Client: Which surface of the target does this binder cover?

Consultant: The target is the phosphohistidine phosphatase SixA from an unclassified Candidatus Melainabacteria. Two helices of the 79-residue minibinder lie across a strand and a helix near the target's C-terminus and reach a neighboring helix. The patch is largely hydrophobic, bordered by lysines and glutamates. Every structure and binding outcome here comes from prediction, and none is measured.

Client: The target sequence is: MQEIFILRHGHAEDNEGSTVKNDFDRKLTEEGKEKIRKISLFLNKLEEEIELVISSPYIRAKETAEILISNLTPKPNLKIEEFLSSGASCKEIVKGLMPYLSLKKVLLVGHAPDLSTFLGKLIGAEHVKLKKGALAKIELNNSIELSGELAWLITPKVVKEFKLKEKAVIKGI

The starting binder is: MSREEIFEKLMAEYFLDMFEANRKVAKKYDEEKISDEIADAFAELRRFFRENNASFDEVRRYYLFLKRRFLRRVKRGNR

What happens with E8D and S35K together?

Consultant: Binder Glu8, in the first helix, rests against target Lys163 and hydrogen-bonds to its backbone. Binder Ser35, in the second, hydrogen-bonds to the backbone of target Leu153. Predicted affinity falls sharply, and no reliable pose emerges. A long lysine may not fit so near the target strand, though this pair cannot separate the two effects.

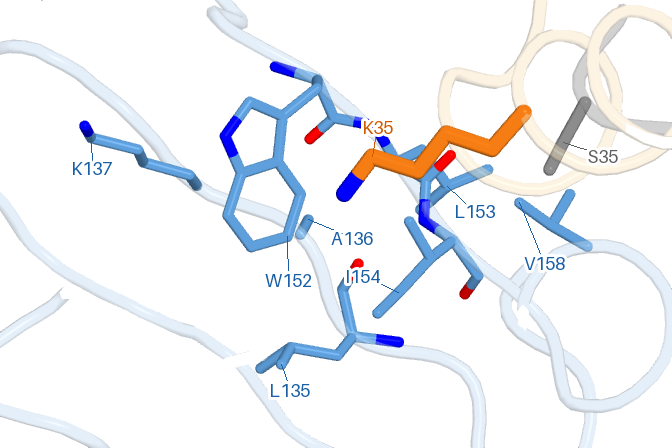
S35K laid onto the earlier pose near target Trp152, Leu153 and Ile154, with the old side chain gray, the new one orange and target residues blue. These views use one predicted model apiece and draw its polar contacts as dashes; only those that persist from model to model count as bonds in the text.

Client: What about E8F with A39D?

Consultant: Binder Glu8 meets target Lys163, while binder Ala39 sits against target Lys157 and Val158. This variant is expected to be a much weaker binder. It has no dependable placement. Burying a carboxylate beside valine could be costly, as could losing the glutamate's hydrogen bond.

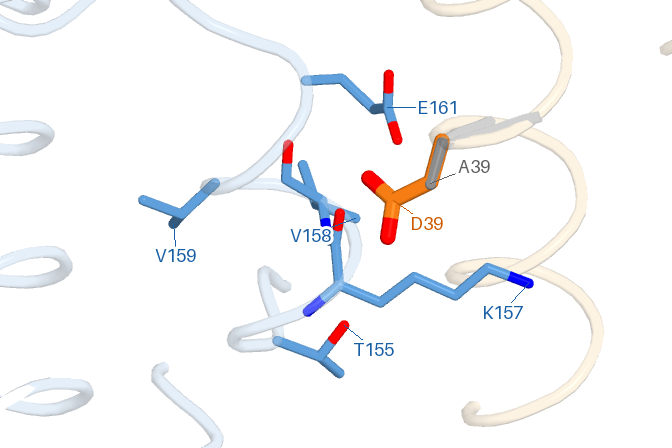
A39D laid onto the earlier pose, near target Lys157 and Val158.

Client: And R23N with F42Q?

Consultant: Binder Arg23 forms salt bridges with target Glu139 and Glu149, and the binder's Phe42 leans on target Phe162. The pair is predicted to be very damaging. No convincing complex forms, perhaps because charge pairing and an aromatic contact disappear together.

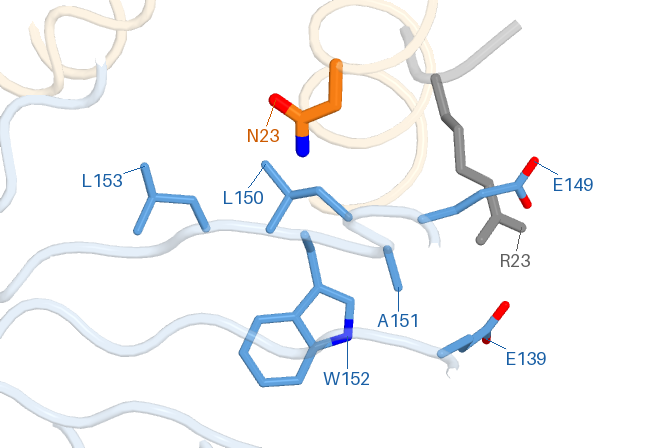
R23N beside target Glu139 and Glu149.

Client: How does F15Y fare?

Consultant: Binder Phe15, in the first helix, nestles among target Phe42, Leu46, Trp152, Ile154, Val158 and Phe162. Predicted binding is reduced, so the starting design remains the incumbent, the best so far. The pose becomes uncertain. Tyrosine keeps the ring, but its hydroxyl probably lacks room or a partner in this oily pocket.

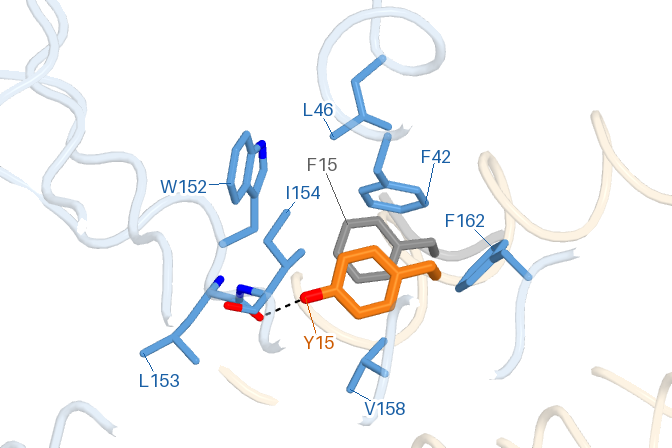
F15Y among target Phe42, Trp152, Ile154 and Phe162.

Client: What does A12V do?

Consultant: Binder Ala12, in the first helix, touches target Lys45. The substitution is computed to be favorable, and this variant becomes the incumbent. Valine touches the same lysine and may cover more of its hydrocarbon stem. The contacts explain little, however: binder Glu8 loses its hydrogen bond, binder Leu16 leaves target Leu46, and binder Glu32 loses its salt bridge to target Lys131.

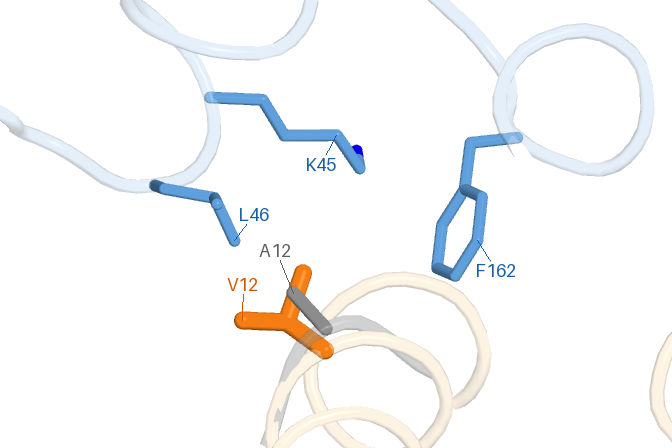
A12V near target Lys45, Leu46 and Phe162.

Client: Building on that, what about E8D with E32Q?

Consultant: Binder Glu8 now pairs with target Lys45 and touches Lys163, while binder Glu32 lies against target Lys131. Predicted binding is essentially unchanged, and neither substitution is kept. The aspartate retains only the Lys163 contact, and the glutamine spreads along target Lys129, Leu130 and Lys131. Neither glutamate appears essential.

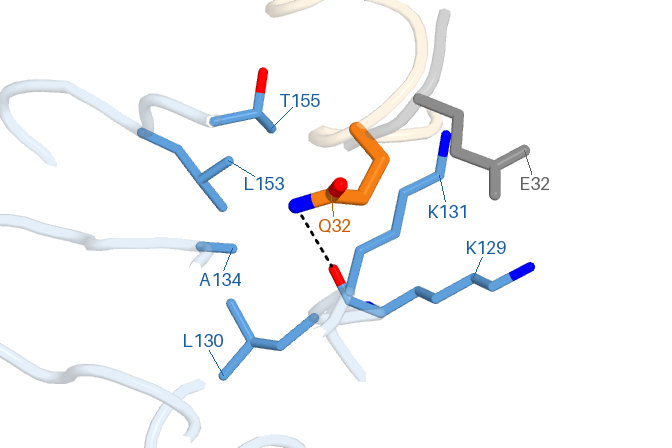
E32Q alongside target Lys129, Leu130 and Lys131.

Client: And E31D with D40N?

Consultant: In the second helix, binder Glu31 only grazes target Leu153, and binder Asp40 forms a salt bridge with target Lys157. The pair is predicted to be tolerated, without displacing the incumbent. Binder Asp31 settles along the target's Lys129 to Lys131 loop, making hydrogen bonds to its backbone, while Asn40 has no lasting partner. Gains and losses may cancel.

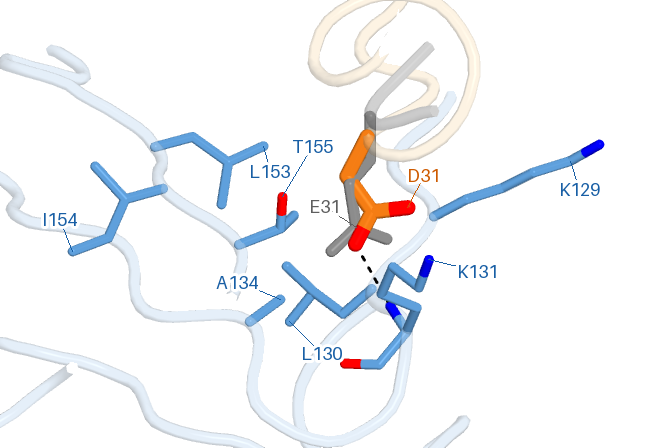
E31D near target Lys129, Lys131, Leu153 and Thr155.

Client: What follows from V12A with F15S?

Consultant: Binder Val12 touches target Lys45, and binder Phe15 fills the hydrophobic pocket. Predicted affinity falls steeply, with no trustworthy pose. Since alanine merely restores the starting residue, the likelier culprit is serine, too small and polar to replace the ring.

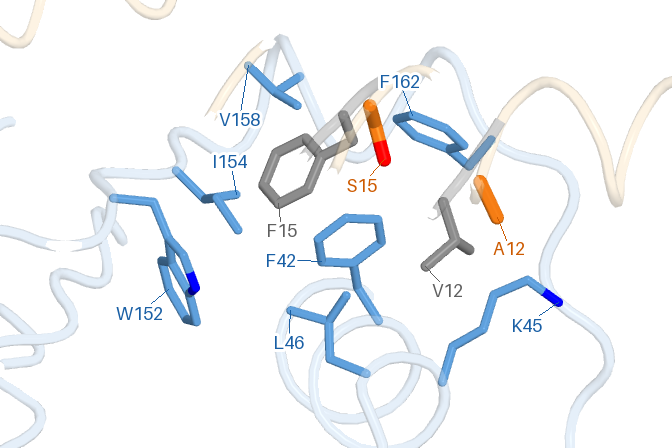
F15S and V12A with target Phe42, Lys45, Trp152 and Phe162.

Client: What about S35K alone?

Consultant: Binder Ser35 still hydrogen-bonds to the backbone of target Leu153. The substitution is computed to be highly unfavorable. The binder cannot be placed reliably, plausibly because lysine crowds the strand. This change could by itself account for the first variant's result.

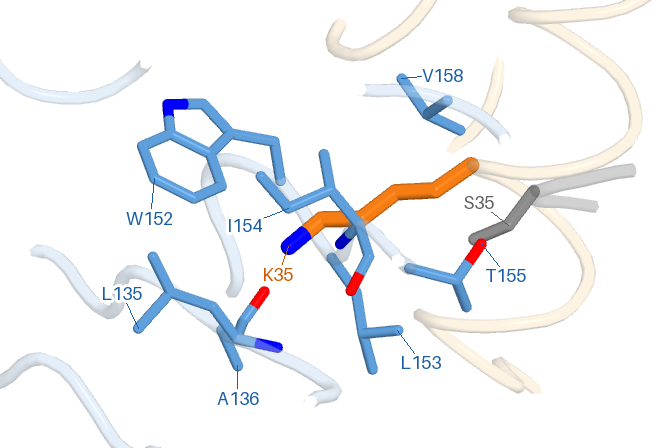
S35K laid onto the earlier pose, near target Leu153, Ile154 and Thr155.

Client: And V12Y with S35E?

Consultant: Binder Val12 contacts target Lys45, and binder Ser35 bonds to target Leu153. The variant is expected to be a far weaker binder. It adopts a different pose, with the tyrosine against target Asp14, Lys21, Asn22 and Arg26, and the glutamate paired with target Lys132. The larger side chains may not fit the original arrangement, and new contacts elsewhere need not compensate.

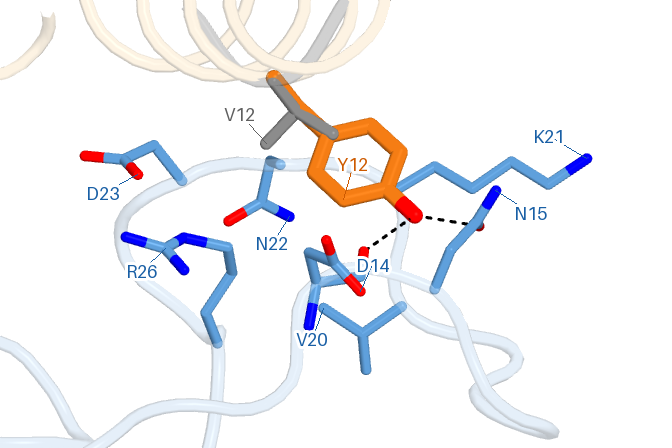
V12Y with the old binder laid onto the new pose, near target Asp14, Lys21, Asn22 and Arg26.

Client: How does F15R compare with the incumbent?

Consultant: Binder Phe15 is enclosed by nonpolar target residues, including Trp152 and Phe162. Predicted binding is greatly reduced. No clear pose remains, presumably because arginine brings a charge that this pocket cannot satisfy once water is excluded.

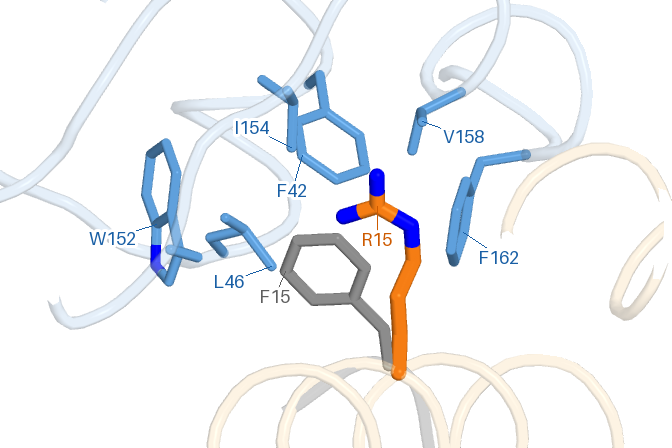
F15R laid onto the earlier pose, among target Phe42, Trp152 and Phe162.

Client: What about R23V?

Consultant: In the incumbent, binder Arg23 forms a salt bridge with target Glu139. Predicted affinity holds about level, and the incumbent stays. Valine just brushes target Leu150, while binder Phe19 gains contacts with target Leu150 and Ala151. The salt bridge seems dispensable, which casts suspicion on F42Q in the earlier pair, although asparagine need not behave like valine.

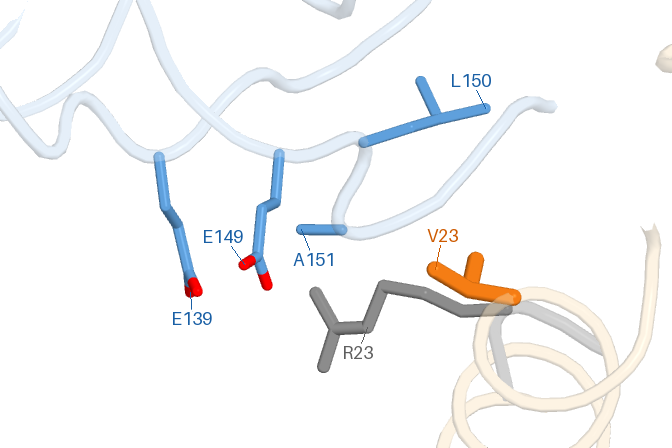
R23V near target Glu139, Glu149 and Leu150.

Client: And Y29F?

Consultant: Binder Tyr29, in the loop between the two helices, has no persistent target contact. The substitution is predicted to be tolerated, but is not carried forward. Phenylalanine reaches target Val128, Leu150 and Leu153, while binder Ser35 loses its hydrogen bond, so the extra hydrophobic contact may be offset.

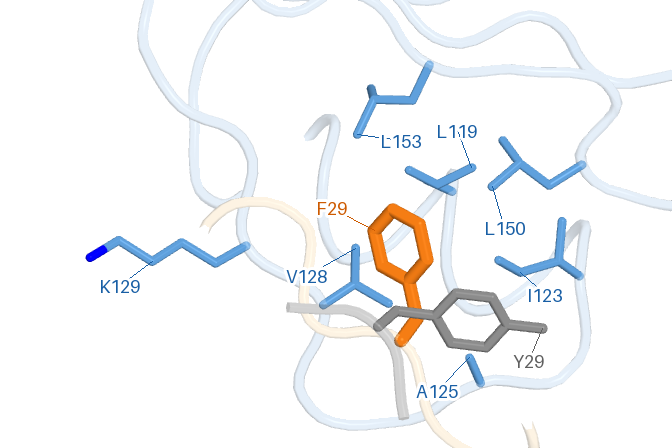
Y29F beside target Val128, Leu150 and Leu153.

Client: What does S35V do?

Consultant: The hydroxyl of binder Ser35 engages the backbone of target Leu153. Replacing it this way is predicted to be severely damaging, and the pose is unresolved. Valine is much smaller than lysine, so length is probably not the whole story at this position: a hydroxyl may matter beside that polar backbone.

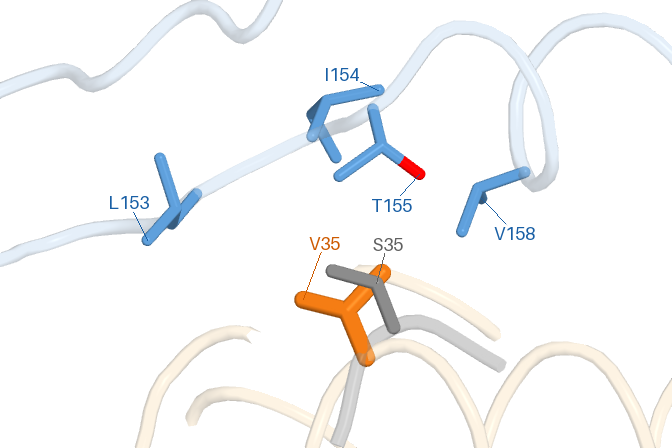
S35V near target Leu153, Ile154 and Thr155.

Client: And F15Q?

Consultant: Binder Phe15 lies against target Ile154, Val158 and the surrounding aromatic rings. Glutamine is computed to be strongly unfavorable, leaving no credible pose. Even an uncharged side chain of moderate size seems unsuitable here when it is polar.

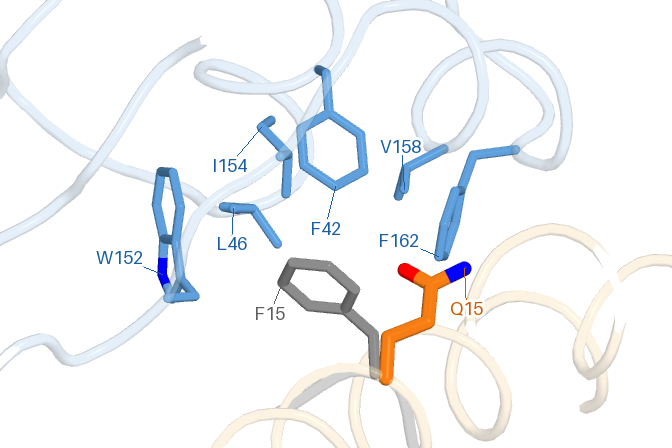
F15Q laid onto the earlier pose, among target Trp152, Ile154 and Val158.

Client: What about E8D by itself?

Consultant: Binder Glu8 pairs with target Lys45 and touches Lys163. Predicted binding is effectively unchanged, so the incumbent keeps glutamate. Aspartate preserves the salt bridge, suggesting that either acid serves and further implicating S35K in the first variant.

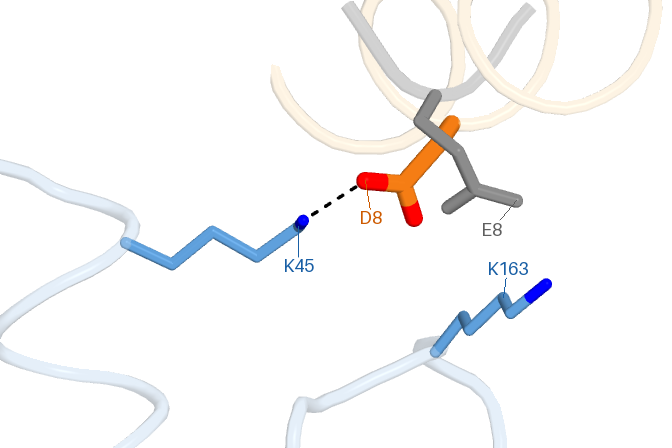
E8D with target Lys45 and Lys163.

Client: How about F19S with S35T?

Consultant: Binder Phe19, in the first helix, covers target Trp152 and Leu153, and binder Ser35 bonds to that leucine's backbone. Predicted affinity rises markedly, and both substitutions join Val12 in the new incumbent. Binder Ser19 still touches target Trp152, while Thr35 fits against target Leu153 and Thr155 without the former hydrogen bond. Binder Asp36 gains a salt bridge to target Lys157, and binder Phe42 and Ala43 meet target Phe162 and Glu161, respectively.

Threonine resembles valine in shape but retains a hydroxyl, and removing the nearby ring may let the helices settle differently. Neither substitution appears alone, so neither can take the credit.

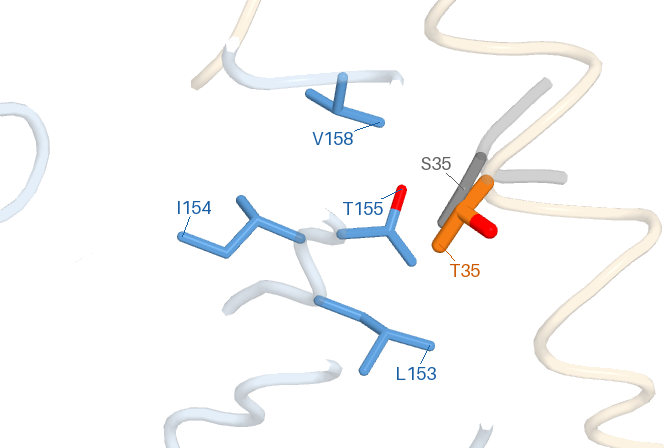
S35T beside target Leu153, Thr155 and Val158.

Client: And E31K with R46H?

Consultant: Binder Glu31 now touches target Lys129, Leu130 and Leu153 and hydrogen-bonds to the backbone of Lys131. Binder Arg46 bonds to the backbone of target Glu161. This variant is expected to be a much weaker binder, and the incumbent stands. Histidine keeps its bond, but the lysine shifts to target Val128 and Leu150. Binder Tyr29 loses contacts with target Ile123 and Ala125, and binder Asp36 loses its salt bridge. Repulsion from the target's loop lysines is plausible, though histidine may contribute.

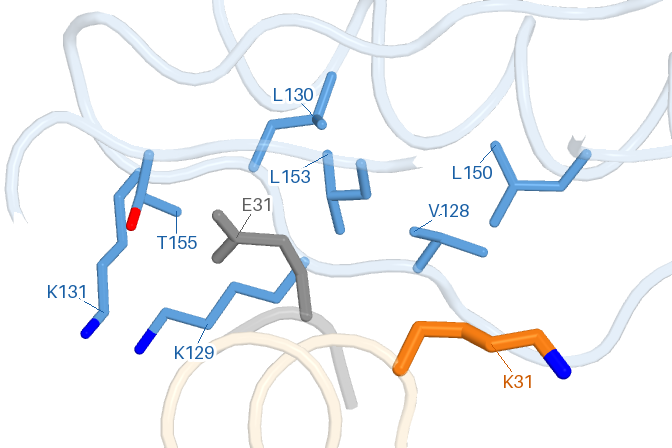
E31K near target Val128, Lys129, Lys131 and Leu150.

Client: Which design comes out best overall?

Consultant: The one carrying A12V, F19S and S35T, which is expected to be a far stronger binder than the start and has a confidently modelled interface. Its sequence is: MSREEIFEKLMVEYFLDMSEANRKVAKKYDEEKITDEIADAFAELRRFFRENNASFDEVRRYYLFLKRRFLRRVKRGNR

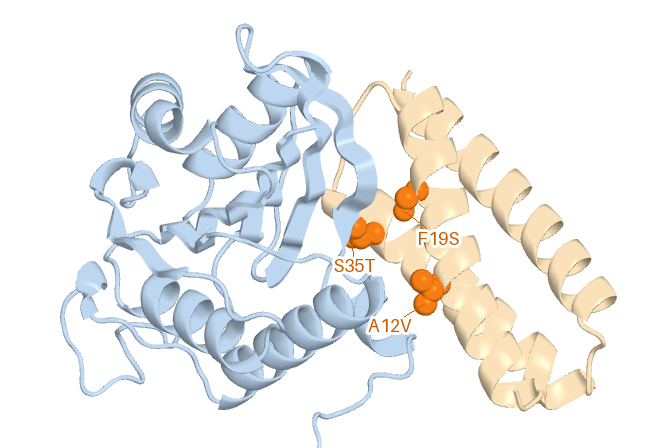
The whole final complex, with the target pale blue, the binder pale orange and the side chains changed by A12V, F19S and S35T as orange spheres.

Client: So what does this target want from a binder?

Consultant: The predictions favor phenylalanine at binder position 15, seated among target Phe42, Trp152, Ile154, Val158 and Phe162. Around it, binder Met11, Val12 and Phe42 offer nonpolar surface to target Phe162, with valine preferred over alanine at 12. Against target Leu153, they favor a small hydroxyl-bearing residue at binder position 35, best as threonine combined with serine at 19.

The rim is more forgiving. Either acid serves at binder positions 8 and 31, and variants lacking the charge at 23, 32 or 40 show little predicted change. The predictions argue against polar or charged replacements at 15, even tyrosine, and against lysine or valine at 35. More tentatively, because the evidence comes from pairs, they discourage tyrosine at 12, lysine at 31, glutamate at 35, aspartate at 39 and glutamine at 42.